How does a binder grip a surface made largely of charged and polar groups? Water already solvates such groups well, so covering them pays only if the binder offers hydrogen bonds or close packing in return. That is the problem posed by our site, a helix and its neighbouring loops on a sulfurtransferase from Gammaproteobacteria.

Here is the target: MSKPPLYETPDKPVMADPSDPMSDLEEWSESRAHVLATEEGITLSDEHMALLHGLRELYRKNPHFHAREALECMEDRTAANGGKKHLYELFPKGPVRQACKIAGLPVPADAKNESFGSVM

And here is the starting binder, a nanobody: EVQLVESGGGLVKPGGSLRLSCAASGFTVSDNDMFWFRQAPGKEREFVSAITPGGRLYYADSVKGRFTISRDNAKNSLYLQMNSLRAEDTAVYYCVTDLIEDGKGAEYWGQGTLVTVSS

Predicted structure:
Amino acid sequence: MSKPPLYETPDKPVMADPSDPMSDLEEWSESRAHVLATEEGITLSDEHMALLHGLRELYRKNPHFHAREALECMEDRTAANGGKKHLYELFPKGPVRQACKIAGLPVPADAKNESFGSVM
Amino acid sequence: EVQLVESGGGLVKPGGSLRLSCAASGFTVSDNDMFWFRQAPGKEREFVSAITPGGRLYYADSVKGRFTISRDNAKNSLYLQMNSLRAEDTAVYYCVTDLIEDGKGAEYWGQGTLVTVSS
């Protein structure tokens, strides 16, 4: 899906850098993340925000990441605070699904399946 | 130069009302997402409300039904009407915008205006 150019400059839009997967995403900012989180019933903390940025960096490096890769990324960042259990405290309806939505990223197909939600 | 200047804070009793204003310069309020955030002493910053260029309104659950965000395009200003105030609404309130260029947000914050809700 093409998205409106977030990167519109004084120059007319040029072809998006094909090596920059962020060019396919909708406009996003930390302030916008708070709006998206409201839709998920979550009040964002600084810890939430750090995880969202980590997921956005993961997407930049691998826009086709799977839910497992996202979960591992987030678990690594919360290891000192309880790891996976803490992730479900931060994102009660599914850490990968909710965090991707709030980070303005596509939700990986394997995170949408209720069978994957068996991890919660 | 982007500037955001909040005003209208003060001391009010529980159940009272205040209207906050934010005068903006250096950009057009109606063309950008505009936000109110607040921060109570010793707590993290908390989202309060937002209005998009298209006029969609967003509120934190804690303020829904009591606070109303609005803007005045002729005055290039943002407002927050706060009704039925409670002690937990005590905080410094900030007017915020993000100006997005090159896919990155540059957040701009005002100096803040203090709201104290106390008997």
């Amino acid at each position: 899906m093409s998205k409106p150019p977030l990167y519109e400059t004084p120059d007319k839009p040029v072809m998006a850098d094909p090596s920059d997967p962020m060019s396919d995403l909708e406009e996003w900012s930390e302030s916008r993340a708070h709006v998206l989180a409201t839709e998920e019933g979550i009040t964002l903390s600084d810890e939430h925000m750090a995880l969202l940025h980590g997921l956005r960096e993961l997407y930049r490096k691998n826009p086709h990441f799977h839910a497992r890769e996202a979960l591992e990324c987030m678990e690594d960042r919360t290891a000192a605070n309880g790891g996976k259990k803490h992730l479900y405290e931060l994102f009660p309806k599914g850490p990968v699904r909710q965090a991707c939505k709030i980070a303005g990223l596509p939700v990986p197909a394997d995170a949408k399946n209720e069978s994957f939600g068996s991890v919660m | 130069e982007v500037q955001l200047v909040e005003s209208g804070g003060g001391l009010v009793k529980p159940g009272g009302s205040l209207r906050l204003s934010c005068a903006a310069s250096g950009f057009t309020v109606s063309d950008n997402d505009m936000f109110w955030f607040r921060q109570a002493p010793g707590k993290e910053r908390e989202f309060v409300s937002a209005i998009t260029p298209g006029g969609r309104l967003y509120y934190a659950d804690s303020v829904k039904g009591r606070f109303t965000i609005s803007r005045d395009n002729a005055k290039n200003s943002l407002y927050l009407q706060m009704n039925s105030l409670r002690a937990e609404d005590t905080a410094v309130y900030y007017c915020v915008t993000d100006l997005i260029e090159d896919g990155k947000g540059a957040e701009y914050w005002g100096q803040g205006t203090l709201v104290t809700v106390s008997s």

Every structure and outcome that follows is a model's prediction, untested by experiment. Residues are numbered sequentially along each chain, not by an antibody scheme. Each round makes one edit to the working design, meaning the best variant so far, and is compared with it.

## Round 1: F35L

We begin in CDR1 with F35L, which comes out behind in the prediction. The binder's Phe35 rests against Ser31 in the target helix, and with leucine there the model cannot place the nanobody reliably. Leucine is still hydrophobic, so greasiness alone appears insufficient. We keep Phe35.

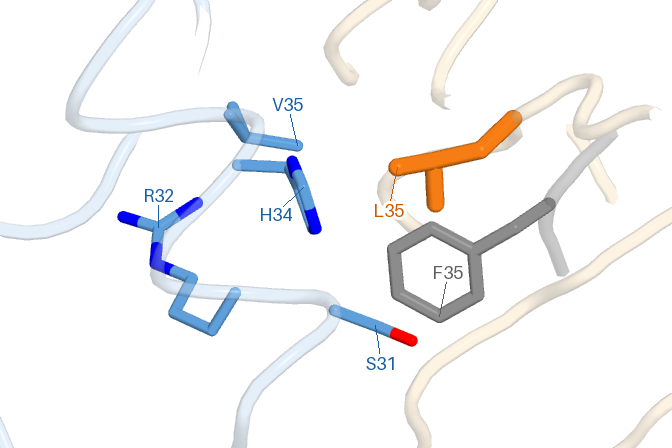
F35L near target Ser31, Arg32, His34 and Val35, with the old side chain gray, the new one orange and the target's residues blue. Dashes in these pictures mark polar contacts in a single prediction; some don't hold up in repeat predictions, and the text doesn't count them.

## Round 2: F35S

F35S, at the same position, is inferior by the score. The ring that covered target Ser31 gives way to a small hydroxyl side chain, and no trustworthy complex emerges. Serine could in principle form a hydrogen bond, but it would probably leave most of the ring's space empty.

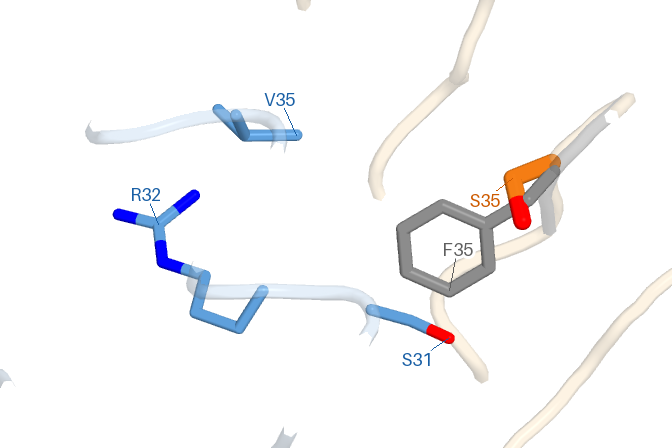
F35S laid onto the working design's pose, with target Ser31, Arg32 and Val35.

## Round 3: F35N

Next is F35N, which is predicted to diminish binding. Asparagine has a flat amide, but it is smaller and much more polar than a phenyl ring. The binder's placement becomes uncertain, suggesting that an amide cannot stand in for the ring against target Ser31.

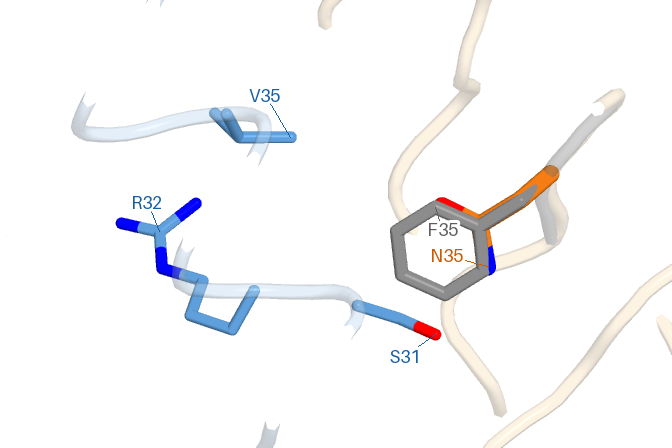
F35N superimposed on the working design's pose beside target Ser31, Arg32 and Val35.

## Round 4: E107Y

Moving to CDR3, E107Y comes out behind. The binder's Glu107 sits near target Glu30, a like charge, but it also hydrogen-bonds to both the backbone and the side chain of target Ser31. Tyrosine removes the charge, yet the model loses confidence in the complex. Those hydrogen bonds are presumably worth more than the repulsion costs.

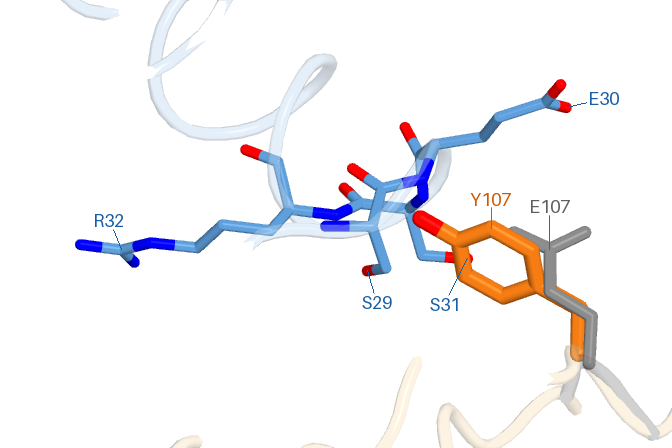
E107Y laid onto the working design's pose, with target Ser29, Glu30, Ser31 and Arg32.

## Round 5: F35V

With F35V, the score is inferior to the working design's. Where phenylalanine lay against target Ser31, valine yields no dependable binding geometry. It is short and branches close to the backbone, so it probably cannot span the gap to the helix.

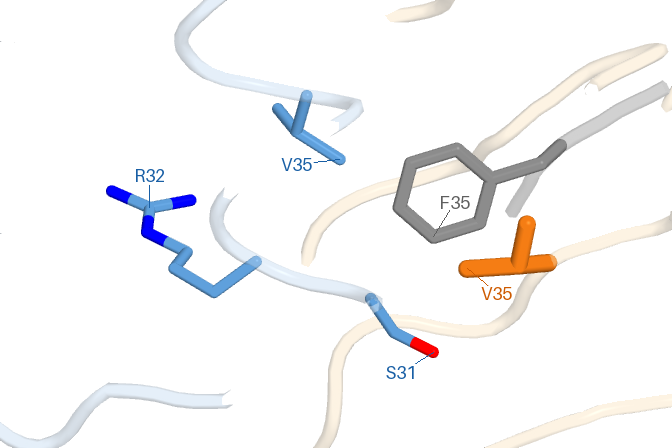
F35V with target Ser31, Arg32 and Val35.

## Round 6: Y58D

In CDR2, Y58D is predicted to diminish binding. The binder's Tyr58 leans on target Val35, a nonpolar spot in this polar site, and the aspartate variant cannot be docked with confidence. A short carboxylate is likely a poor partner for valine, and nearby target Glu39 may repel it too.

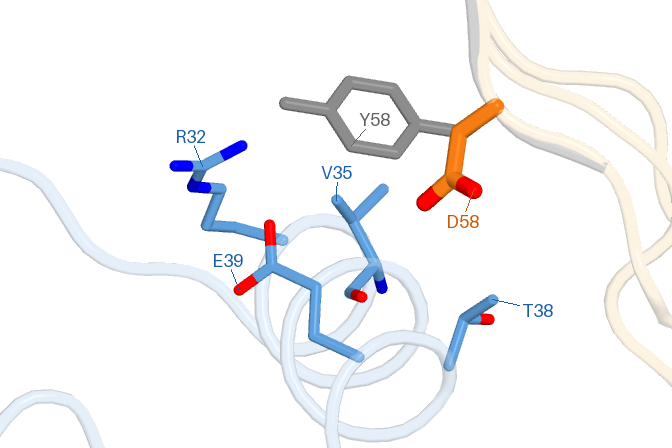
Y58D overlaid on the working design's pose, with target Arg32, Val35, Thr38 and Glu39.

## Round 7: F35R

F35R falls behind in the prediction, so our working design is still the starting sequence. Arginine has ample length to reach target Ser31, which phenylalanine touches, but it gives no reliable arrangement. Size alone seems not to suffice when a rigid nonpolar ring becomes a flexible charged chain.

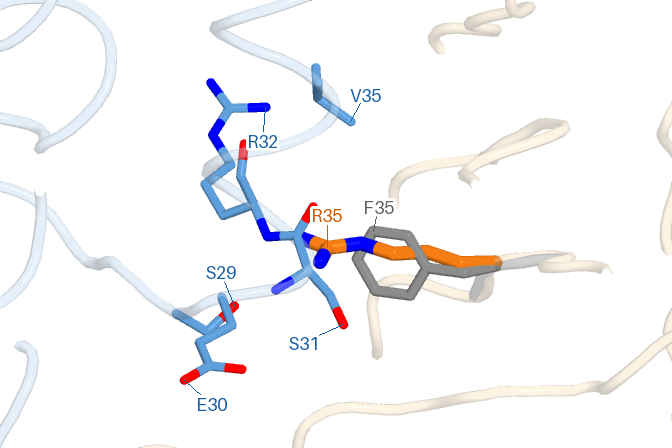
F35R laid onto the working design's pose, with target Ser29, Glu30, Ser31, Arg32 and Val35.

## Round 8: I100L

I100L, in CDR3, is superior by the score. Isoleucine and leucine both lie against target Glu27, so the partner is unchanged, although the binder shifts on the target. The two are isomers, and moving the branch away from the backbone may allow an easier fit, but the contacts alone do not explain the gain. Leu100 joins the working design.

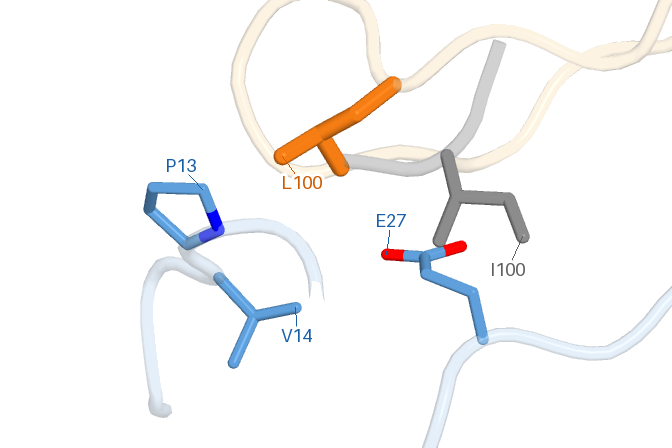
I100L with the previous binder laid onto the new pose, near target Pro13, Val14 and Glu27.

## Round 9: N32E

N32E, in the binder's CDR1, leaves the score about level. Neither asparagine nor glutamate makes lasting contact with the target. The pose moves, but the added charge apparently has nothing close enough to attract or repel, and we retain Asn32.

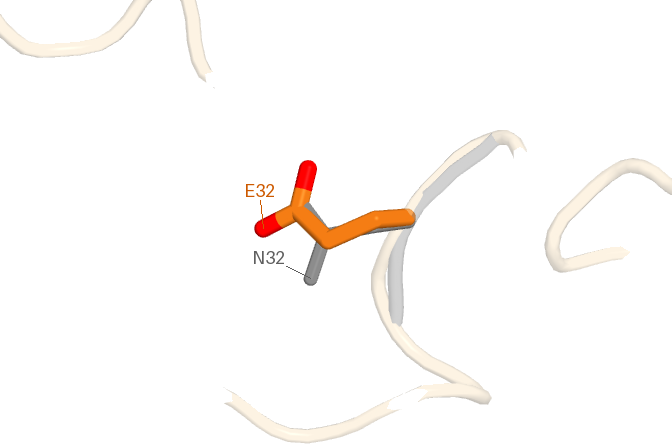
N32E with the previous binder laid onto the new pose and no target residue close enough to draw.

## Round 10: F35R

F35R returns, now alongside Leu100, and comes out far behind. In this working design, the binder's Phe35 touches target Ser31, Arg32 and Val35. With arginine, the model finds no convincing complex. Plausibly the edit both sacrifices that broader packing and brings a positive charge up against target Arg32.

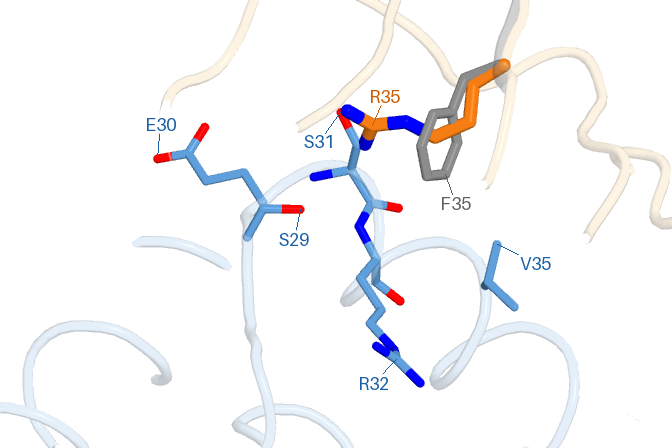
F35R overlaid on the working design's pose among target Ser29, Glu30, Ser31, Arg32 and Val35.

## Round 11: G105L

G105L, in CDR3, is predicted to boost binding greatly. Glycine makes no consistent contact here, whereas leucine nestles against target Glu27, Trp28 and Ser29 in the loop and Arg32 in the helix. The binder repositions, and its Asp33 gains contact with target Tyr7.

Why should leucine suit such polar company? Glutamate and arginine carry their charges on hydrocarbon stems, and these, with the neighbouring residues, probably offer a surface that a nonpolar side chain can cover. We carry Leu105 forward.

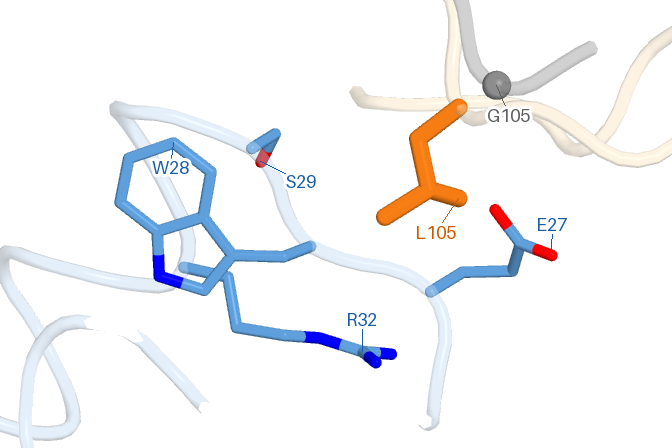
G105L with target Glu27, Trp28, Ser29 and Arg32.

## Round 12: F35V

Tried with both new leucines present, F35V is far inferior by the score. Phenylalanine's packing against target Ser31 and Val35 gives way to an uncertain placement of the whole binder. The extra contacts in CDR3 apparently cannot compensate for losing this ring.

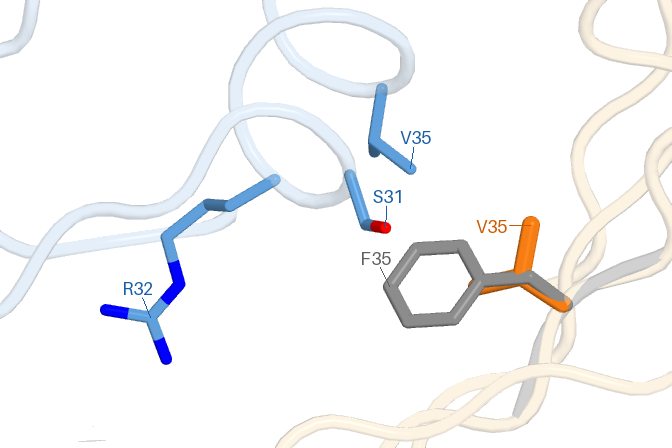
F35V laid onto the working design's pose, with target Ser31, Arg32 and Val35.

## Round 13: E107R

The charge reversal E107R is predicted to diminish binding sharply. The binder's Glu107 now touches target Ser29 and hydrogen-bonds to the backbone of Glu30 and Ser31, as well as to the Ser31 hydroxyl. Arginine produces no credible pose.

Notice that these target residues begin a helix, where exposed backbone NH groups need an acceptor. A carboxylate suits that job, while arginine is a donor and tyrosine a bulky, weaker acceptor. That could explain the results of both substitutions.

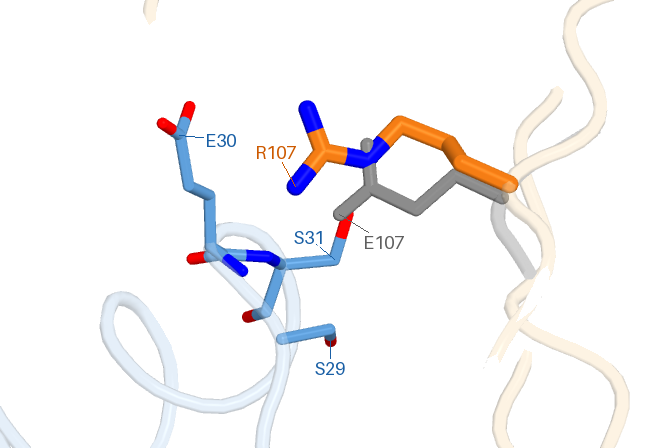
E107R superimposed on the working design's pose, with target Ser29, Glu30 and Ser31.

## Round 14: K104Y

For K104Y, in CDR3, the prediction is essentially a tie. Neither side chain holds a steady contact with the target. The pose shifts and the binder's Asp33 stops packing against target Tyr7, which hints that this contact contributes little. Lys104 stays.

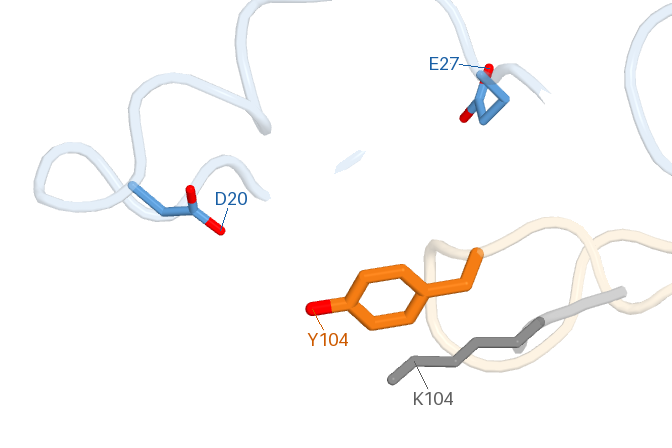
K104Y with target Asp20 and Glu27.

## Round 15: L105E

L105E comes out far behind in the prediction. Leucine was lodged against target Glu27, Trp28, Ser29 and Arg32, and with glutamate the model no longer settles on a complex. You might expect a salt bridge to Arg32, but the cost of partly burying a carboxylate beside Glu27 probably outweighs any such attraction.

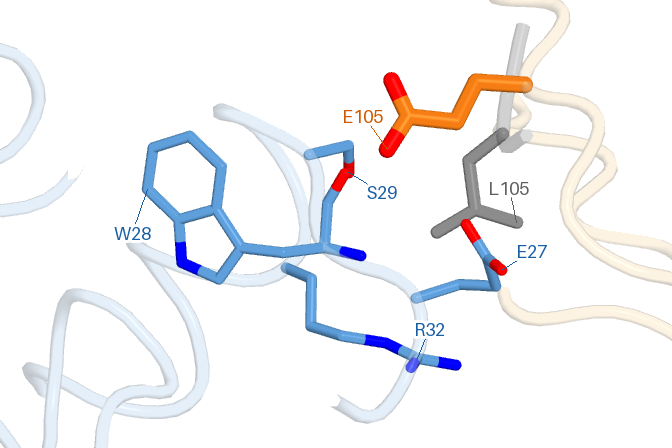
L105E laid onto the working design's pose, with target Glu27, Trp28, Ser29 and Arg32.

## Round 16: Y59D

Y59D, in CDR2, makes no appreciable difference to the score, so Tyr59 is kept. Tyrosine and aspartate alike only graze target Thr38. Compare the same substitution next door at binder position 58, which was harmful: the difference is likely how closely each residue engages the helix.

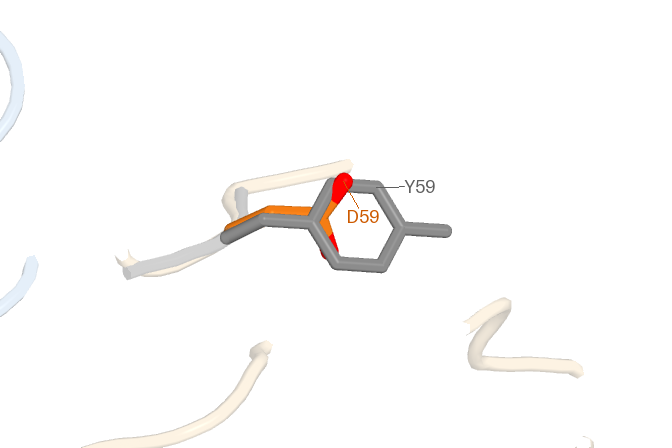
Y59D, with no target residue near enough to be drawn.

## Round 17: D33W

D33W, in CDR1, comes out ahead. The binder's Asp33 had a salt bridge to target Arg32, plus packing and a hydrogen bond with target Tyr7. Tryptophan gives these up and lies against target Arg32 and Val35. As the pose adjusts, the binder's Phe35 and Asp98 both gain packing against Arg32, and its Glu107 adds a hydrogen bond to target Ser29.

Exposed salt bridges often bring little net energy, while a broad indole can cover both arginine and valine. The benefit may come from that packing, the neighbours' new contacts, or both. Trp33 enters the working design.

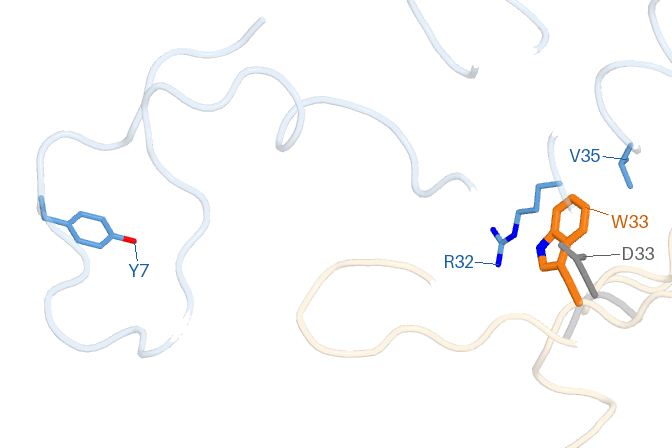
D33W with target Tyr7, Arg32 and Val35.

## Round 18: L105Y

L105Y proves inferior by the score. Tyrosine keeps leucine's contacts with target Glu27 and Arg32 and adds a hydrogen bond to Glu27, but it loses Trp28 and Ser29. Elsewhere, the binder's Asp98 no longer packs against target Arg32, its Leu100 leaves target Glu27, and its Glu107 loses the hydrogen bond to target Ser29. The longer, rigid ring seems to disturb the surrounding fit, so we stay with Leu105.

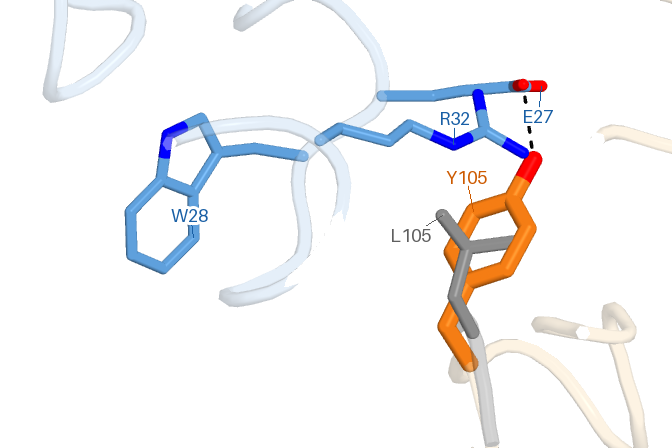
L105Y with the previous binder laid onto the new pose, beside target Glu27, Trp28 and Arg32.

## Round 19: Y58F

Y58F scores about even with the working design. The binder's Tyr58 contacts target Val35 and Glu39 and hydrogen-bonds to the latter. Phenylalanine keeps both packing contacts in a shifted pose, without the hydrogen bond. Taken with the earlier aspartate result, this suggests that the ring matters more than its hydroxyl. Tyr58 remains.

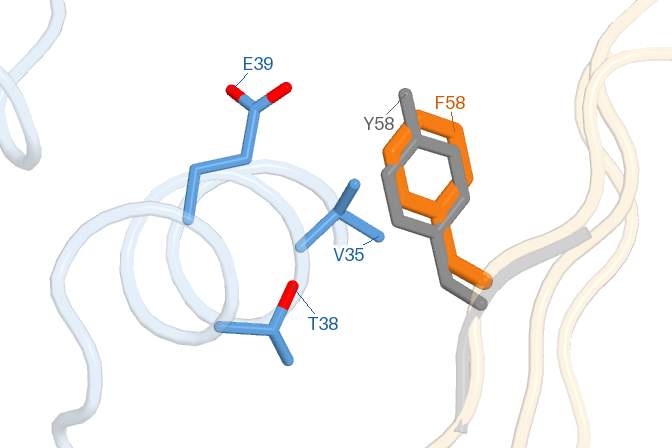
Y58F with target Val35, Thr38 and Glu39.

## What the predictions favor

The best design overall combines D33W/I100L/G105L and comes out far ahead of the start, with a confidently modelled interface.

Its sequence is: EVQLVESGGGLVKPGGSLRLSCAASGFTVSDNWMFWFRQAPGKEREFVSAITPGGRLYYADSVKGRFTISRDNAKNSLYLQMNSLRAEDTAVYYCVTDLLEDGKLAEYWGQGTLVTVSS

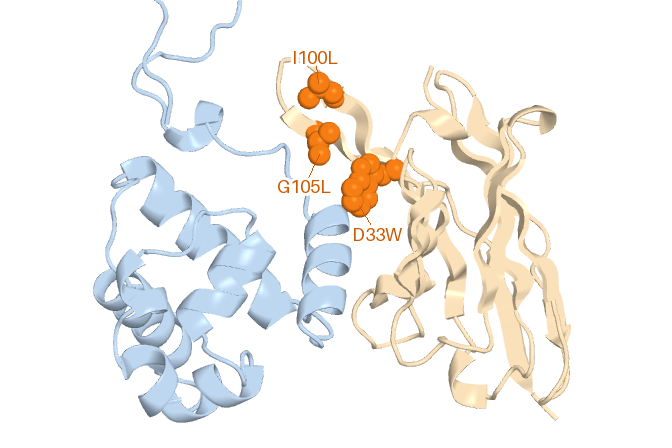
The whole final complex, with the target pale blue, the binder pale orange and the side chains that differ from the start as orange spheres.

So what does this target want? Along its helix, the predictions favor aromatic rings: the binder's Phe35 over target Ser31, Arg32 and Val35, its Trp33 against Arg32 and Val35, and tyrosine or phenylalanine at binder position 58 against Val35 and Glu39. Framework Phe37 and Phe47 also touch the helix, though neither was varied.

In CDR3, they favor leucine at 100 and especially at 105, covering the target loop around Glu27, and glutamate at 107 to accept hydrogen bonds where the helix begins. The binder's Asp98 pairs with target Ser29 and Arg32, and its Glu44 with the backbone of target Asp46, but their importance is untested. The single substitutions at binder positions 32, 59 and 104 made little difference.

The predictions argue against replacing the ring at 35 with anything smaller or charged, putting an acid at 58 or 105, enlarging 105 to tyrosine, or giving up Glu107 merely because a like charge lies nearby. Polar as this site is, they favor well-fitted nonpolar side chains around a precisely placed carboxylate.